User: An aspartate on a loop, surrounded by tyrosines, marks this site on a sugar phosphate isomerase/epimerase from Eubacteriales. The target sequence is: MKLVSFERLSVLNLHYFQYSLDYFLDRMVDLGIKNVELLGGHQGMWLDPNEYQDPEPILKKLQSRNLHCPVFTPQNCRFGYQFGVKEPELRKKTFGFFSNGIKLAAALGAKYMEANSGWGYWDEPEEEGLKRAIEMHQMLAEVAEQNNITIVAESLRPQESRIGYSLSQMKRLFDGVNHPNFKVMVDLTAMSVAGESIQDWFDVFGTENIAHAHFQDCNPYGHYIWGQGTRNLREDLEVMVKNGYEGYFTQELTDPAYYLDPFYYDKKNVQNLRMYMED

The starting design, a 64-residue minibinder, is: RPTAEQFARFLVASKDEFVFEYEGMTADELAEVFADRVYPYPDEREDKEEFKRLYRERYREEFG

Backbone model:
């Protein structure tokens, strides 16, 4: 039974980090993928606090393949720039870095910049890091509005964040930012680690405030192709559809088993997804 | 496509980089989990068994 359009599938290039951007994009064409989520970094989408990658070479690569980049994802895992940063110099650099992420997203033709809560610091009350992350996202949401970008923030895992690994923490962040250009997204892995359901997220935020999804199997920690974790693809798609979700479904794969031959796993995962996604 | 040996060597060498999902697992548990991850198709059983053997051998060589 076909539940959603295949064009709503997007693929993040993270597991292709040992390959060129051209290789990734060519593999997306081979699979009939139309939409990609591009990760900032060495493949030509780099950012600094004061400047960023010229987008024109990237746009040409996308356009020549009839590919679109609806979501841009800045580098932000175990990285020096986090939304909950307290050091004043790093706070200025963090704002500059993510402002440039918003501008690069806009220049690539994206609607969204992927983000998170930040992680704060375990040696202070949770409230202090959350307050700083709210203030940072308030400032960044103004930049996003000026560039016709919506920031979409995901929860993280307890190993990654003091301040944003649960639904309640993300609700406090969302309410504190209180800006039309700041919304949330679901990540099935982070959600599963927290013991939360897709329905819990829709009940708390409402459909209009869940604008993106990282949509992969897990058990509960990893980011796997469907069939290698403990989730049920059909049931998860049904919950998303029942709640009126209108955004993209991004395949995010992060297991080291995928890194030497990432296309092999994309082929299997797309085969599984096509059971429920129609051209 | 990388060989079973190339996968085994890569995953053993990368062990300390994969703390979250794999923390506290024994070599035998890791061999089983990675074999299932690397070889998702039913007709890959022979490669999967070869990988498990090679993974455990390489793991022992690296970590005792």
């Amino acid at each position: 039974m076909k539940l959603v359009s295949f064009e709503r599938l997007s693929v993040l290039n993270l597991h292709y980090f040992q390959y060129s951007l051209d290789y990734f994009l060519d593999r997306m064409v081979d699979l009939g993928i139309k939409n990609v989520e591009l990760l900032g970094g060495h493949q030509g989408m780099w950012l600094d606090p004061n400047e960023y990658q010229d987008p024109e070479p990237i746009l040409k690569k996308l356009q020549s393949r009839n590919l679109h980049c609806p979501v841009f994802t800045p580098q932000n895992c175990r990285f020096g720039y986090q939304f909950g940063v307290k050091e004043p110099e790093l706070r200025k650099k963090t704002f500059g870095f993510f402002s440039n992420g918003i501008k690069l997203a806009a220049a690539l033709g994206a609607k969204y910049m992927e983000a998170n809560s930040g992680w704060g610091y375990w040696d202070e009350p949770e409230e202090e890091g959350l307050k700083r992350a709210i203030e940072m996202h308030q400032m960044l949401a103004e930049v996003a509005e000026q560039n016709n970008i919506t920031i979409v923030a995901e929860s993280l895992r307890p190993q990654e964040s003091r301040i944003g690994y649960s639904l309640s923490q993300m609700k406090r962040l969302f309410d504190g930012v209180n800006h039309p250009n700041f919304k949330v997204m679901v990540d099935l892995t982070a959600m599963s680690v927290a013991g939360e359901s897709i329905q819990d997220w829709f009940d708390v935020f409402g459909t209009e405030n869940i604008a993106h999804a990282h949509f992969q199997d897990c058990n509960p920690y990893g980011h796997y192709i469907w069939g290698q974790g403990t989730r049920n693809l059909r049931e998860d798609l049904e919950v998303m559809v029942k709640n009126g979700y209108e955004g993209y479904f991004t395949q995010e794969l992060t297991d080291p088993a995928y890194y030497l031959d990432p296309f092999y796993y994309d082929k299997k995962n797309v085969q599984n997804l096509r059971m429920y996604m129609e051209d | 496509r990388p060989t079973a040996e190339q996968f085994a060597r890569f995953l053993v060498a990368s062990k300390d980089e994969f703390v979250f999902e794999y923390e506290g697992m024994t070599a035998d548990e890791l061999a089983e989990v990675f074999a299932d991850r690397v070889y998702p198709y039913p007709d890959e059983r022979e490669d999967k068994e070869e990988f498990k053997r090679l993974y455990r051998e390489r793991y022992r060589e690296e970590f005792g």

How do the two fit together?

Advisor: The structures and binding outcomes here are all computed, not measured. The aspartate is the target's D255, and it forms a salt bridge with R37 on the binder's second helix. The binder's first helix lies against the target's P256, A257, Y259 and L260. One binder loop reaches the target's R157, Q159 and Y221, while another meets its Y264, Y265 and K268. Each trial mutates the best design so far and is compared with it.

User: How would you describe the impact of the first trial, R1E+Y41F, on binding?

Advisor: Strongly negative, the prediction says. The binder's N-terminal R1 forms a salt bridge with the target's D261 and a hydrogen bond with Y265, while its loop residue Y41 rests against the target's Y264 and K268. The mutant cannot be placed reliably on the target. Glutamate may repel D261, but the loss of the tyrosine hydroxyl could also matter.

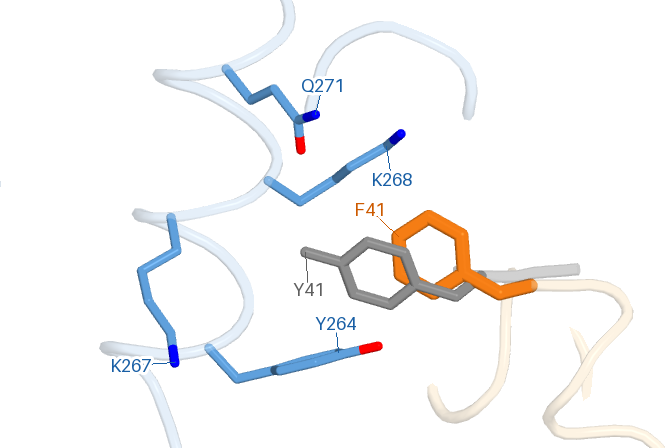
Y41F near the target's Y264, K267, K268 and Q271, with the old side chain gray, the new one orange and target residues blue. Throughout, dashed lines are the polar contacts of just the one model drawn; the description keeps to bonds found in a majority of the models.

User: Would F10Y+F20Y be a step backward for this binder?

Advisor: No, a predicted step forward. On the first helix, Y10 keeps phenylalanine's contacts with the target's P256, Y259 and L260. In the loop, Y20 stays against the target's Q159 and trades R157 for Y221. Tyrosine preserves the ring and adds a polar tip, which may suit these partly polar surroundings, though neither mutation can be credited alone. Both are carried forward.

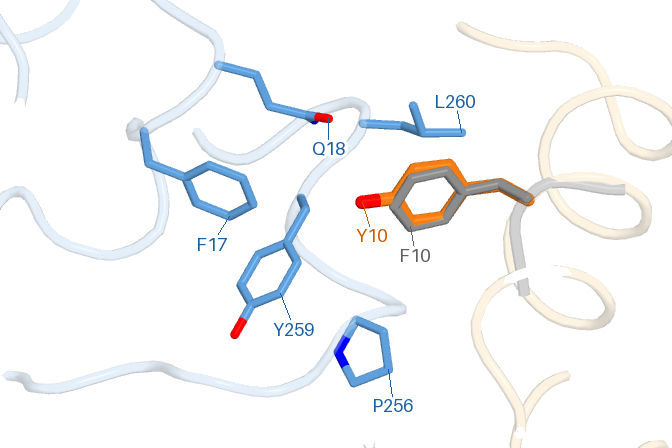
F10Y beside the target's F17, Q18, P256, Y259 and L260.

User: Is binding better after A4V+Y10V, or not?

Advisor: Not. It's predicted to be far worse. Position 4, on the first helix, makes no lasting contact with the target either way. V10 reaches only the target's L260, losing P256 and Y259. Valine is probably too short to cover that patch, and two added valines may also destabilize the helix.

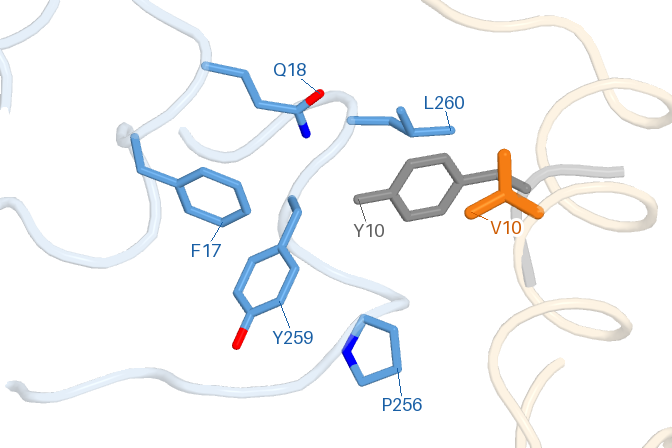
Y10V with the target's F17, Q18, P256, Y259 and L260.

User: If F18R+R37Y were the only difference from the best design so far, would binding remain the same?

Advisor: No, it is expected to decrease sharply. The binder's loop residue F18 lies against the target's P256. R37 pairs with the target's D255, hydrogen-bonds to Y224 and Q228, and touches A257. No dependable bound arrangement emerges for the mutant, so its contacts are unknown. Plausibly, it suffers both from putting a charge beside a proline and from removing the partner of D255.

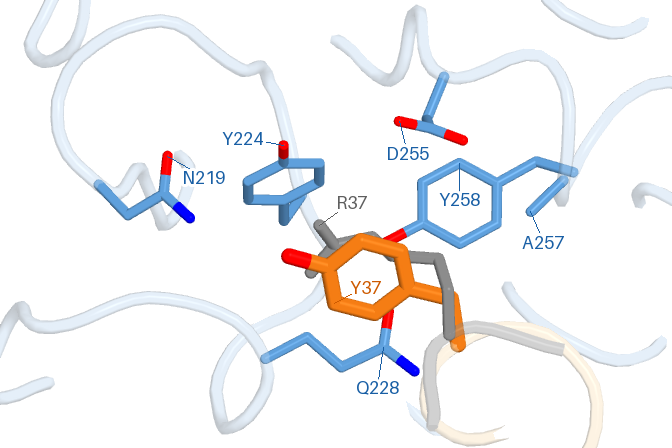
R37Y among the target's N219, Y224, Q228, D255, A257 and Y258.

User: If Y10R+R37Y were adopted, would it be worth keeping for binding purposes?

Advisor: No, predicted binding declines with it. R10 hydrogen-bonds to the target's Q18 but gives up P256, Y259 and L260. Y37 touches the target's Y224 and Q228 and keeps a backbone hydrogen bond to Q228, yet loses the D255 salt bridge and the Y224 hydrogen bond. A tyrosine apparently fits here without replacing arginine's chemistry.

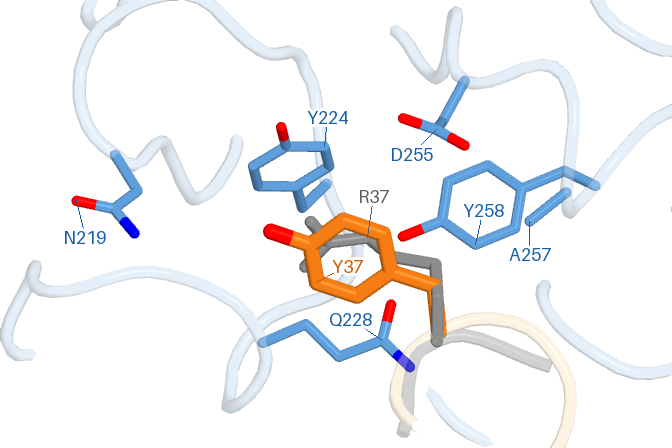
R37Y and the target's N219, Y224, Q228, D255, A257 and Y258.

User: After E21Q+Y22K, how well does this binder bind?

Advisor: Much less well than before, by the prediction. In the binder's loop, E21 forms a salt bridge with the target's R157 and touches Y221 and G222, while Y22 hydrogen-bonds to the target's D255. The mutant's position on the target is uncertain. Glutamine gives up the charge that pairs with R157, and lysine lacks a ring that may brace the loop.

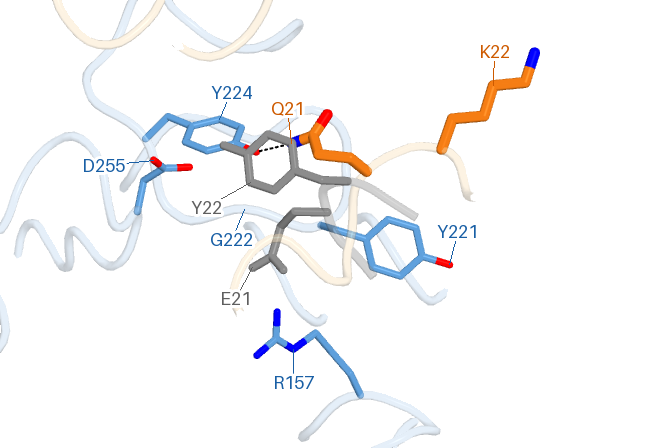
E21Q+Y22K near the target's R157, Y221, G222, Y224 and D255.

User: What impact does Y41R+E44R have on binding?

Advisor: A large negative one is predicted. The binder's Y41 lies against the target's Y264 and K268, and its E44 hydrogen-bonds to Y264. R41 only grazes Y264, and R44 has no consistent partner. Elsewhere, the binder gains contacts with the target's Q18 and Y265 but loses backbone hydrogen bonds to Q228. Two positive charges near the target's K268 may push this loop away.

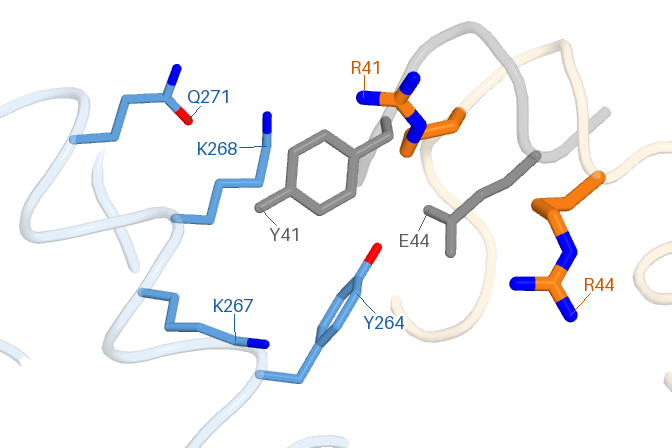
Y41R+E44R beside the target's Y264, K267, K268 and Q271.

User: Would F7P+R37Q set the binder back?

Advisor: Yes, modelled binding worsens greatly. F7, on the first helix, covers the target's L260, and R37 bonds to the target's D255, Y224 and Q228. The mutant has no trustworthy placement. Proline tends to break helices, and glutamine cannot form a salt bridge, so either could be responsible.

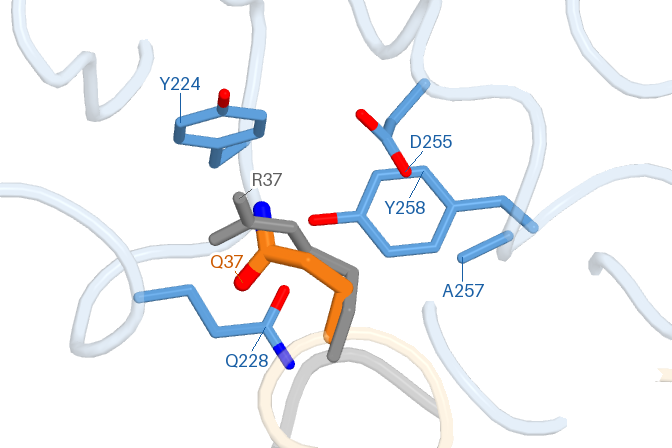
R37Q with the target's Y224, Q228, D255, A257 and Y258.

User: Does R9N+F18L make binding better, or not?

Advisor: Better, yes, according to the prediction. Position 9, on the first helix, has no persistent target contact before or after, and L18 only brushes the target's P256, where phenylalanine sat firmly. Those contacts don't explain the gain. Nearby, however, the binder's Y20 picks up the target's R157, and its E21 gains a hydrogen bond to Y224, so the loop may settle more favorably. Both mutations stay.

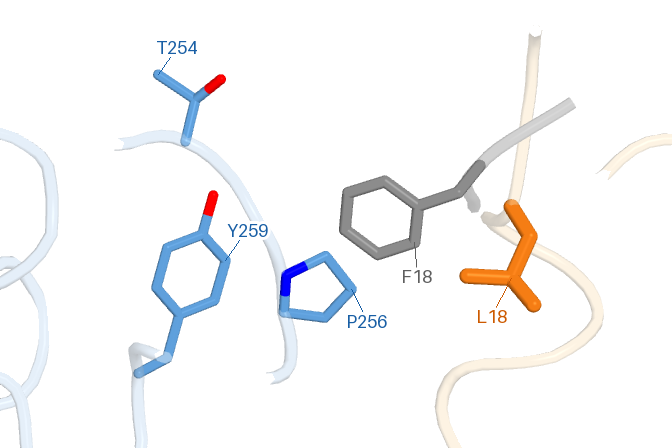
F18L near the target's T254, P256 and Y259.

User: With R1D+Y10F as the only difference, would binding stay the same?

Advisor: No, the predicted drop is large. D1 loses arginine's salt bridge and its contacts with the target's Y264 and Y265, and places a negative charge near the target's D261. F10 keeps the target's Y259 and L260 and adds Q18. The binder's Y20 gains a hydrogen bond to the target's E160, but its P40 leaves Y264 and Y265. Repulsion is the likelier cause, consistent with the R1E trial, though neither charge reversal is tested alone.

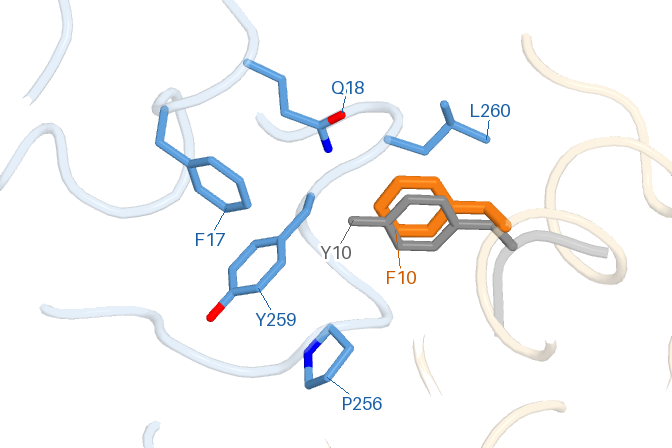
Y10F beside the target's F17, Q18, P256, Y259 and L260.

User: Would Y20R+R37H be worth keeping?

Advisor: No, computed binding declines steeply with it. R20 hydrogen-bonds to the target's Y221 but loses Q159 and R157, whose positive charge may repel it. H37 manages a hydrogen bond to the target's D255, but the salt bridge, the Y224 hydrogen bond and the A257 contact disappear. Histidine, shorter and usually neutral, seems a poor substitute for arginine.

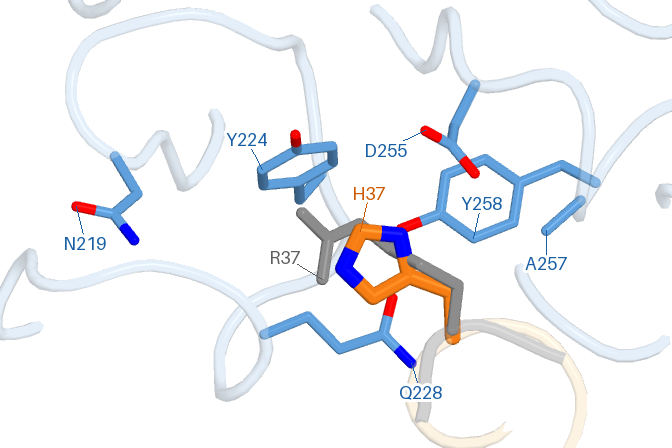
R37H among the target's N219, Y224, Q228, D255, A257 and Y258.

User: How well does the binder bind after P40V+R45A?

Advisor: Probably better than before, going by the prediction. The binder's loop residue P40 touches the target's Y264, Y265 and K268. V40 lets go of Y265, keeps the other two and adds a backbone hydrogen bond to Y264. Replacing proline frees the backbone, which may allow that bond. Position 45, on the third helix, makes no regular target contact either way, though it could contribute indirectly. Both mutations are carried forward.

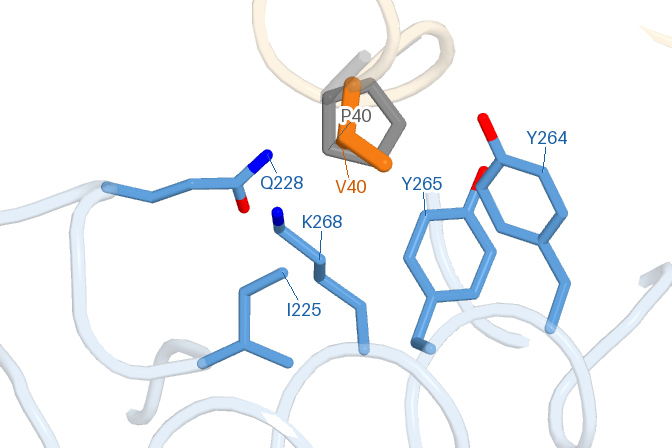
P40V with the target's I225, Q228, Y264, Y265 and K268.

User: How would you describe the effect of Y20M+Y22R?

Advisor: Very negative, as modelled. M20 keeps the target's Y221 but loses R157 and Q159. R22 turns the hydrogen bond with the target's D255 into a salt bridge. Elsewhere, the binder's S14 meets the target's P256, and its R1 loses the bond to Y265. The new charge pair does not rescue the design, perhaps because the loop relies on its two rings for shape and coverage.

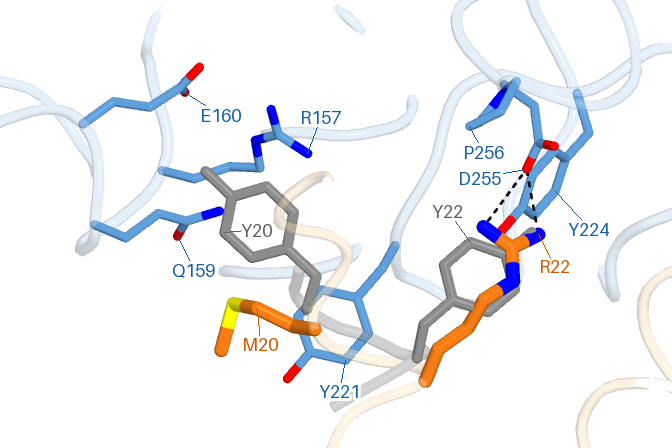
Y20M+Y22R near the target's R157, Q159, E160, Y221, Y224, D255 and P256.

User: Would Y10F+L11F be a step backward?

Advisor: Yes, a large one in predicted binding. F10 keeps the target's L260 but exchanges Y259 for P256. Its helix neighbor L11 touches both P256 and A257 of the target, whereas F11 retains only A257. The binder's Y22 also switches its hydrogen bond from the target's D255 to Y224. The bulkier residue at 11 may shift the helix, although the missing hydroxyl at 10 could matter too.

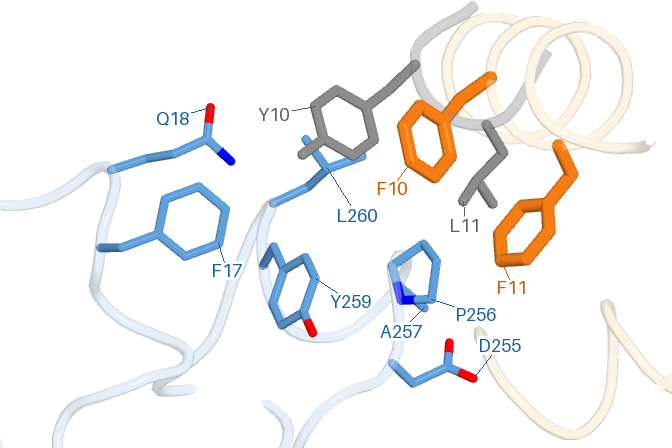
Y10F+L11F beside the target's F17, Q18, D255, P256, A257, Y259 and L260.

User: Is binding better after L18Y+Y41H, or not?

Advisor: Not. The prediction is that it's worse. Y18 restores firm contact with the target's P256, while H41 keeps Y264 but loses K268. The binder's V40 loses its backbone bond to the target's Y264, and its E21 trades the Y224 hydrogen bond for a salt bridge with R157. Both lost bonds arrived with earlier improvements, which suggests they matter, but the two mutations cannot be separated.

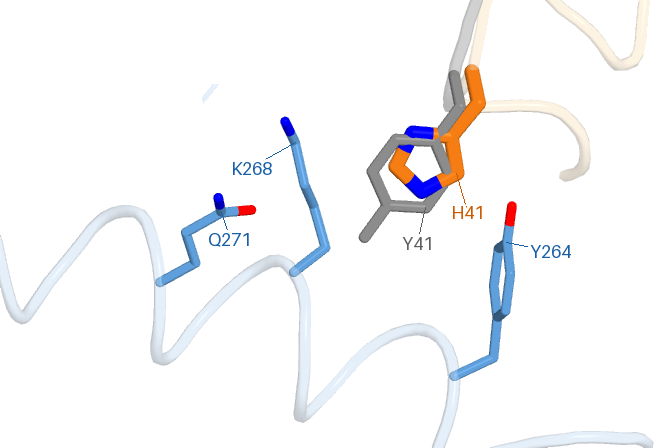
Y41H near the target's Y264, K268 and Q271.

User: Which design is best overall?

Advisor: The one carrying R9N+F10Y+F18L+F20Y+P40V+R45A. It is predicted to bind far better than the start, with a confidently modelled interface. Its sequence is: RPTAEQFANYLVASKDELVYEYEGMTADELAEVFADRVYVYPDEAEDKEEFKRLYRERYREEFG

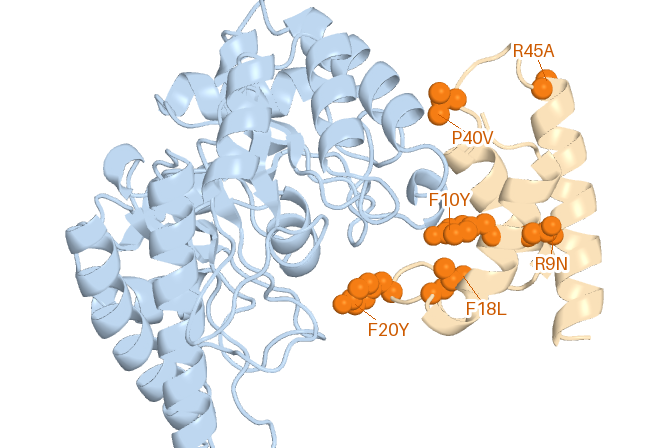
The whole final complex, with the target pale blue, the binder pale orange and side chains that differ from the start as orange spheres.

User: What does this target want from a binder?

Advisor: Since the mutations come in pairs, preferences at single positions are inferences. The predictions favor two arginines: binder R37, bridging the target's D255, Y224 and Q228, and binder R1, paired with the target's D261.

Over the target's patch from P256 to L260, they favor an intact helix bearing F7, Y10 and L11, with the binder's F34 and V38 alongside. In the first binder loop, they favor leucine at 18, a tyrosine at 20 spanning the target's R157, Q159 and Y221, and E21 and Y22 hydrogen-bonding to the target's Y224 and D255, respectively. Around the target's Y264 and K268, they favor the binder's V40 with its backbone hydrogen bond, the ring of Y41 and the acidic E44.

They argue against an acid at binder position 1, replacing R37, removing the rings at 10, 20 or 22, proline at 7, extra bulk at 11, and positive charges at 41 and 44.